Engineer: The target is a Bacillus transglycosylase.

Target sequence: MRKRTIVTCDKCSGSFVFKPLKRKLSDGIEMHYIKCRHCYKETVSYYIDGNIRQQIKANEVKRKGLQKRMVNAESKEEIESYVEQINKLSEDVGVQMDQLKVRIEKRGED

Starting minibinder sequence: NINPSNLALAEFIVDTAKKVIIEAKKKGRNVKLIAEVIMETIKEMEKKYGLGKEFEEEFKEVL

Computed backbone of the complex, before any changes:
Amino acid sequence: MRKRTIVTCDKCSGSFVFKPLKRKLSDGIEMHYIKCRHCYKETVSYYIDGNIRQQIKANEVKRKGLQKRMVNAESKEEIESYVEQINKLSEDVGVQMDQLKVRIEKRGED
Amino acid sequence: NINPSNLALAEFIVDTAKKVIIEAKKKGRNVKLIAEVIMETIKEMEKKYGLGKEFEEEFKEVL
Repeated sequence: MRKRTIVTCDKCSGSFVFKPLKRKLSDGIEMHYIKCRHCYKETVSYYIDGNIRQQIKANEVKRKGLQKRMVNAESKEEIESYVEQINKLSEDVGVQMDQLKVRIEKRGED
Repeated sequence: NINPSNLALAEFIVDTAKKVIIEAKKKGRNVKLIAEVIMETIKEMEKKYGLGKEFEEEFKEVL
């Protein structure tokens, strides 16, 4: 909304504004995707399941603790360490999402 | 071509960074070191993910 990120459709090469969408699938899985406004191709960004939702909630608690520590940090080295730990939380969730995506799209089940 | 997952991660990190700056200012702490480290991180993400400068500009608004 404040941000105008432009992405390129990998089917028709049209440019459009990034707008995340989501759709519920079976077994508590939620699909997050974008839709090209020109050719209407849907491109999956990631899937989330119950385990990933639990990890995201746990990470939120950890992130808030790291934020508080960073506010009180007194050296550049401490701040860099806390930033890296926050980045790691996001990357770990990203890895889980990638693994879930492979699992879902490899199975080809409905 | 921008990967939507990388964009979502960048938004998460920048939103976190803004909250840290706001909280540090509220407590009267010097934000210079925090801002320097976070700006370097944002620039690295912009390069790594092929983003423009919009996150960098957004972060500067809270400084």

Analyst: None of these binders has been made or assayed; all structures and binding effects are predictions.

Engineer: What happens to binding in the binder's T41N variant?

Analyst: It likely goes up sharply. In helix 2, threonine rests against the target's V83. Asparagine keeps that contact and adds a hydrogen bond to target N87, suggesting that its amide suits this polar neighbour. This variant becomes the working design.

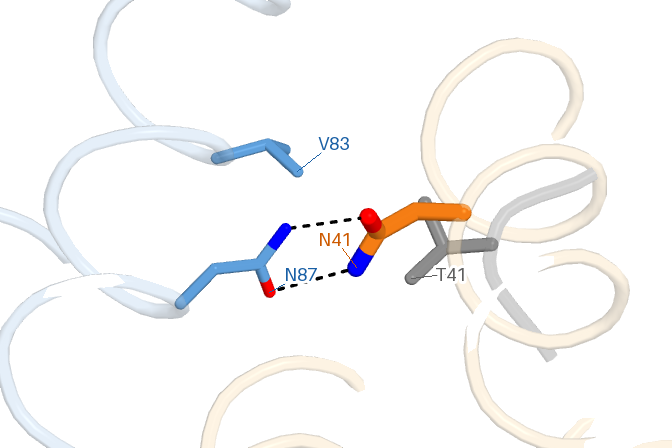
T41N beside target V83 and N87, with the old side chain in gray, the new one in orange and target residues in blue. These views use one predicted model apiece and draw its polar contacts as dashes; the discussion ignores those that don't recur across predictions.

Engineer: Is binding impaired by F12T?

Analyst: No, it's predicted to be preserved. The helix 1 phenylalanine touches target N59, R63, I86, L89 and S90, while threonine reaches only R63. The contacts don't explain why that loss costs so little. The working design keeps F12.

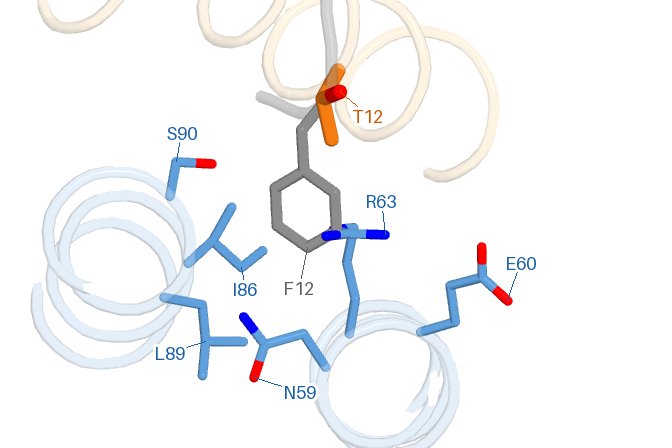
F12T with target N59, E60, R63, I86, L89 and S90.

Engineer: Is binding better after D15T, or not?

Analyst: It's predicted to be far worse. The helix 1 aspartate forms a salt bridge with target R2, whereas uncharged threonine finds no steady partner. Losing the charge pair probably accounts for the drop, and D15 stays.

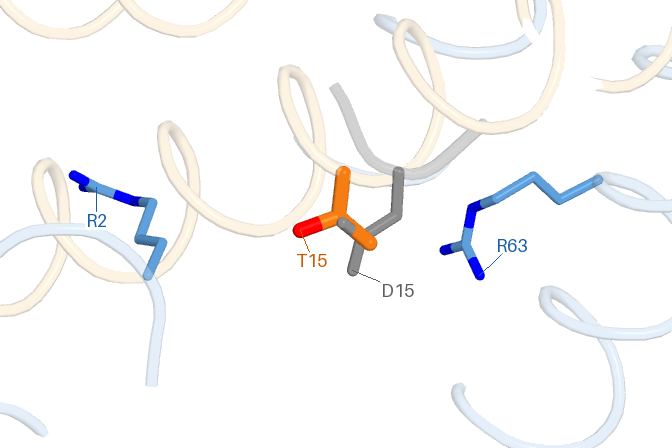
D15T with target R2 and R63.

Engineer: Does E58W leave the target bound more firmly than the working design does?

Analyst: No, much less firmly, by prediction. This helix 3 glutamate also pairs with target R2. Tryptophan lies against target R2 and K3, but its broad ring apparently cannot replace the negative charge. The edit is dropped.

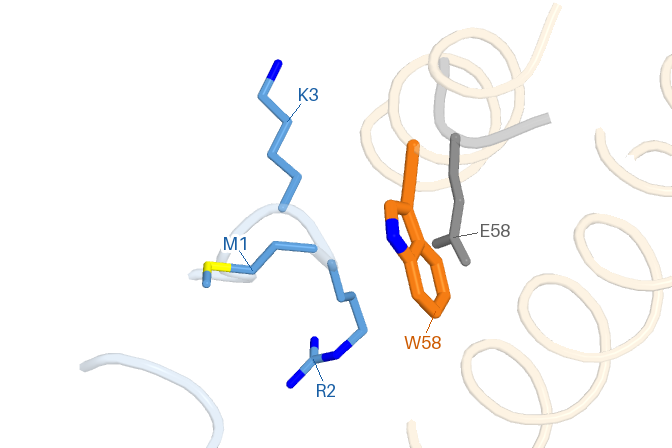
E58W with target M1, R2 and K3.

Engineer: Rate A8V as positive, negative, or null for affinity.

Analyst: Positive, the predictions say. Alanine in helix 1 only grazes target Y46, while valine settles against it. The larger hydrophobic side chain plausibly fills spare room beside the ring. A8V joins T41N in the working design.

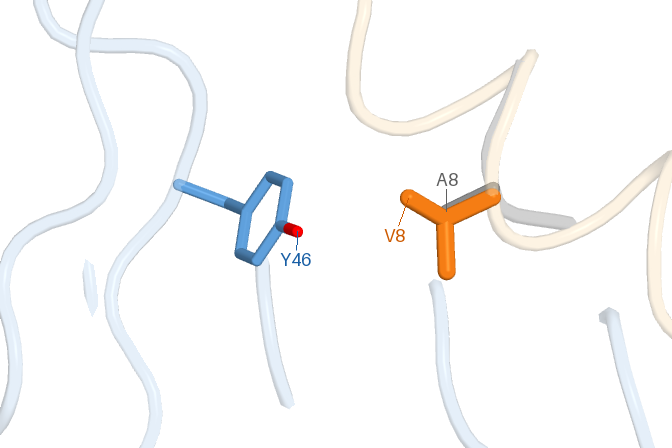
A8V with target Y46.

Engineer: Does S5K tend to improve or spoil binding?

Analyst: It's expected to improve it. Serine in helix 1 touches target Y46. Lysine keeps that contact, reaches target M97 and forms a salt bridge with target D98, so both its long carbon chain and its charged tip seem useful. The binder's N1 and I2 also gain contacts with target T8 and T5, respectively. S5K is carried forward.

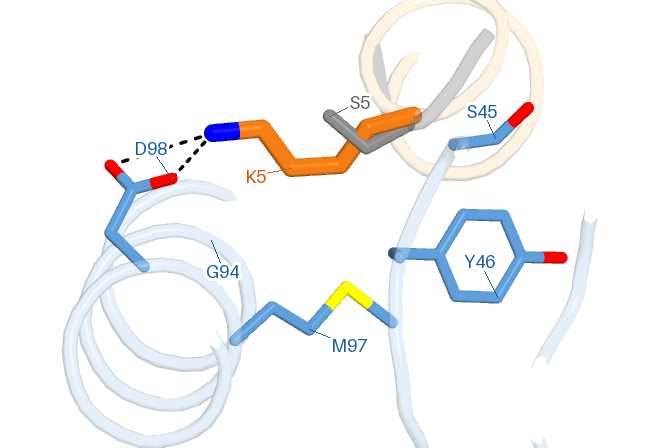
S5K with target S45, Y46, G94, M97 and D98.

Engineer: What happens to binding in the L9F variant?

Analyst: It likely goes down. Leucine in helix 1 nestles against target S90, V93 and G94, and its backbone hydrogen-bonds to S90. Phenylalanine keeps those neighbours but loses the bond, perhaps because the ring shifts how the helices meet. L9 stays.

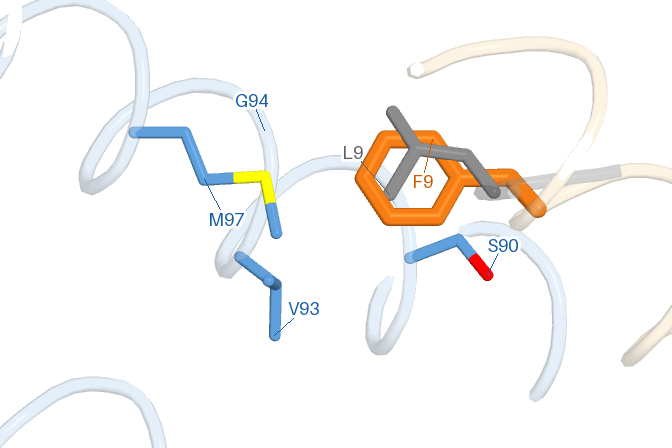
L9F with target S90, V93, G94 and M97.

Engineer: Is binding impaired by N41I?

Analyst: Yes, the predicted impairment is large. Isoleucine still touches target V83 from helix 2, but its side chain cannot hydrogen-bond to target N87. The original threonine also lacks that bond, which supports it as the source of asparagine's advantage. N41 is retained.

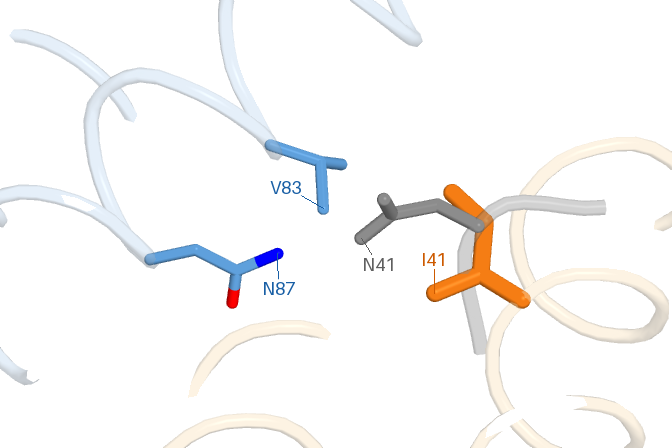
N41I with target V83 and N87.

Engineer: Is binding better after I13K, or not?

Analyst: No, it's computed to be worse. Isoleucine in helix 1 fits against target I86, N87 and S90. Lysine trades that fit for a hydrogen bond to N87, which probably cannot repay the lost nonpolar contact. The working design keeps I13.

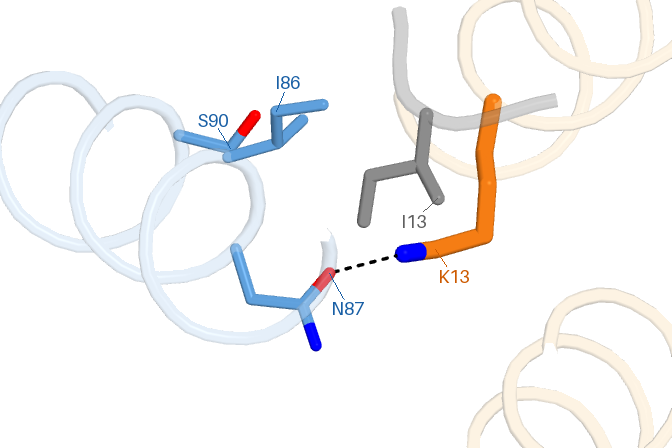
I13K with target I86, N87 and S90.

Engineer: Is the target held more firmly with L9Y than with the working design?

Analyst: No, far less firmly, as modelled. Tyrosine in helix 1 still touches target S90 and G94 and adds a hydrogen bond to the G94 backbone. However, leucine's contact with target V93 and its backbone bond to S90 disappear. Together with L9F, this suggests that aromatic rings fit poorly here, and leucine remains.

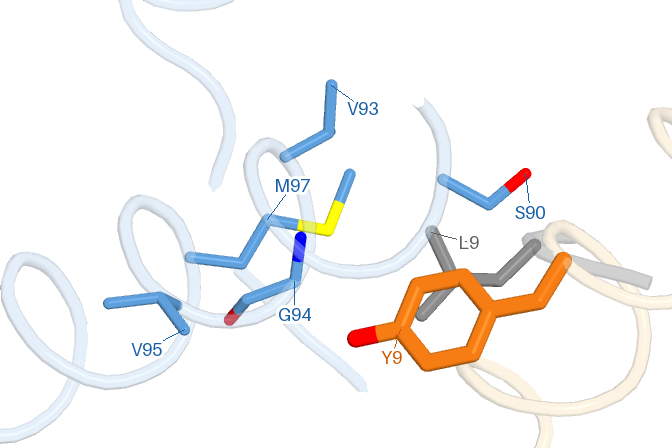
L9Y with target S90, V93, G94, V95 and M97.

Engineer: Rate L7F as positive, negative, or null for affinity.

Analyst: Most likely null, going by the prediction. Leucine in helix 1 lies against target T5 and F18, while phenylalanine meets target R2 and F18. Either hydrophobic side chain seems adequate beside that aromatic ring. The edit isn't kept.

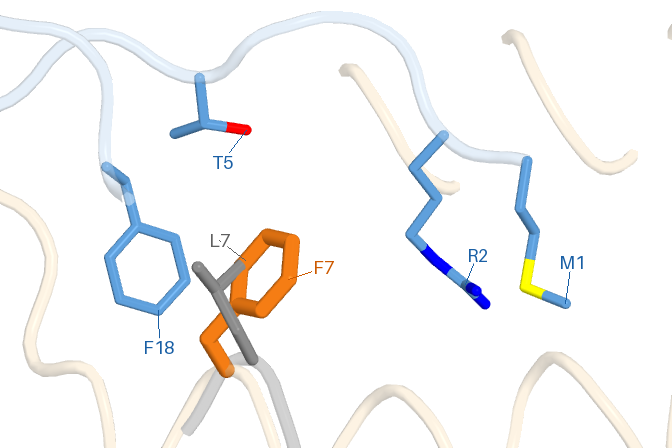
L7F with target M1, R2, T5 and F18.

Engineer: Would E57Y tend to improve binding or spoil it?

Analyst: It's predicted to do neither. The helix 3 glutamate forms a salt bridge with target K3, and tyrosine has no lasting target contact. This charge pair appears more dispensable than those with target R2, though the contacts don't show why. E57 stays.

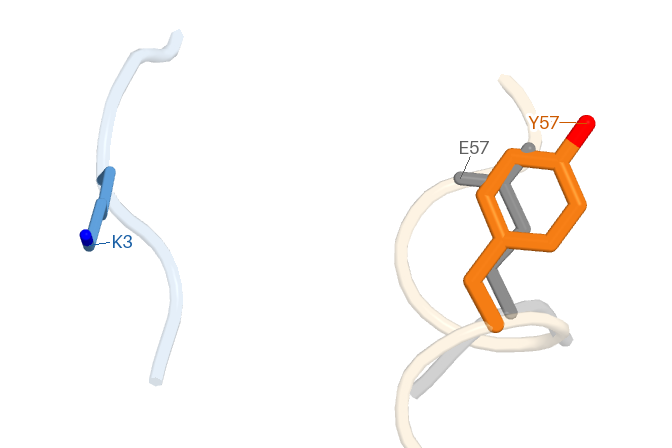
E57Y with target K3.

Engineer: What happens to binding in the A24Y variant?

Analyst: It likely stays put. Alanine in helix 1 touches target V71, and tyrosine adds a hydrogen bond to the backbone of target M70. Meanwhile, the binder's T16 and E23 lose their bonds to target R63 and Q67, respectively, so gains and losses may cancel. A24 is retained.

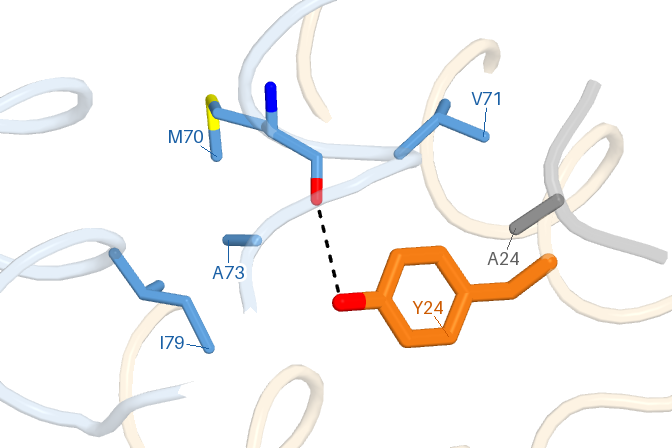
A24Y with target M70, V71, A73 and I79.

Engineer: Is binding impaired by F12A?

Analyst: No, modelled binding is preserved. In the current working design, this helix 1 ring leans on target I56 and R63, whereas alanine merely brushes target R63 and S90. As with F12T, the ring appears to contribute little overall. With no gain, the working design is unchanged.

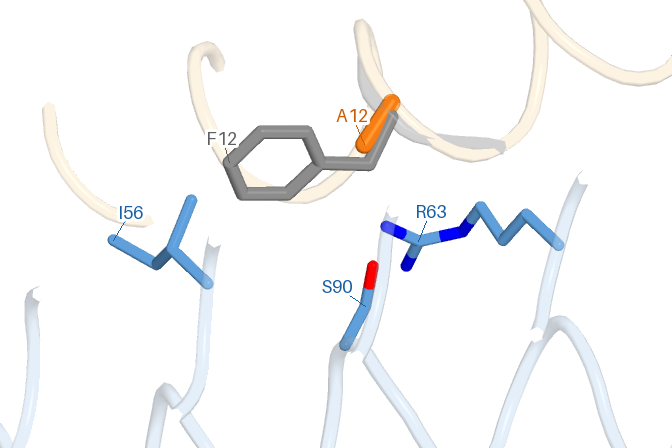
F12A with target I56, R63 and S90.

Engineer: Is binding better after L33I, or not?

Analyst: Not better; it's expected to be about the same. Leucine in helix 2 contacts target K76 and I79, and isoleucine keeps only K76. The binder's I34 and V37 still cover target I79, which may soften the loss. L33 stays.

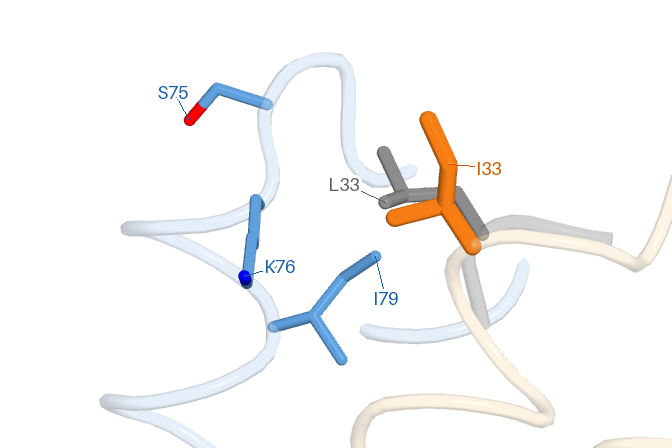
L33I with target S75, K76 and I79.

Engineer: Does R29T give a firmer hold on the target than the working design has?

Analyst: No, the predicted hold is about as firm. This loop arginine touches target V71 and hydrogen-bonds to its backbone and to target N72. Threonine loses the N72 bond but preserves the V71 interactions, which seem to suffice. The edit isn't carried forward.

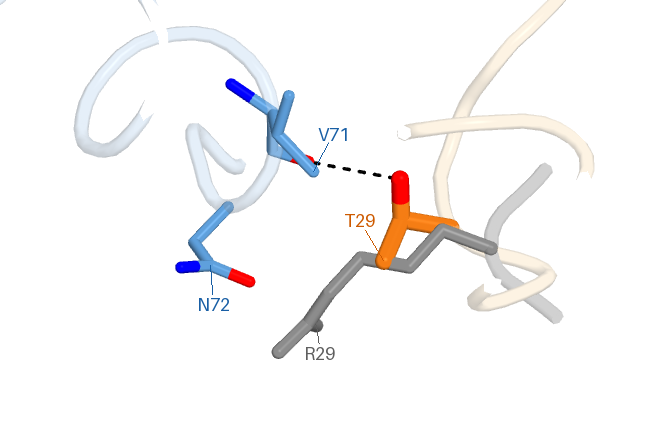
R29T with target V71 and N72.

Engineer: Which design comes out best overall?

Analyst: The one combining T41N, A8V and S5K. It is predicted to bind far better than the start, and its interface is modelled with confidence.

Final sequence: NINPKNLVLAEFIVDTAKKVIIEAKKKGRNVKLIAEVIMENIKEMEKKYGLGKEFEEEFKEVL

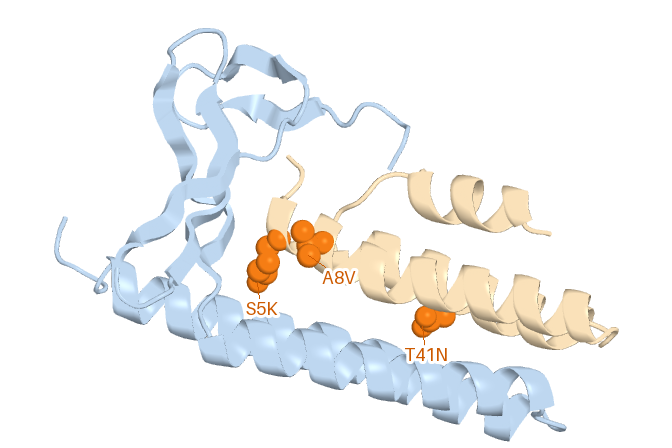
The whole final complex, with the target in pale blue, the binder in pale orange and the side chains changed by S5K, A8V and T41N as orange spheres.

Engineer: What does this target want from a binder?

Analyst: The predictions favor close-fitting aliphatic side chains along binder helix 1: valine at position 8 against target Y46, leucine at 9 against target S90, V93 and G94, and isoleucine at 13 beside target I86. They also favor well-placed polar partners, namely lysine at binder position 5 for target D98 and asparagine at 41 for target N87.

Acidic residues at binder positions 15 and 58 look worth keeping too. Their salt bridges with target R2 appear in an earlier working design, although they aren't among the final model's contacts. Binder positions 7, 12, 24, 29, 33 and 57 tolerate the replacements tried, without clear benefit.

The predictions argue against aromatic rings at binder position 9, lysine at 13, giving up the amide at 41, and removing the negative charge at 15 or 58.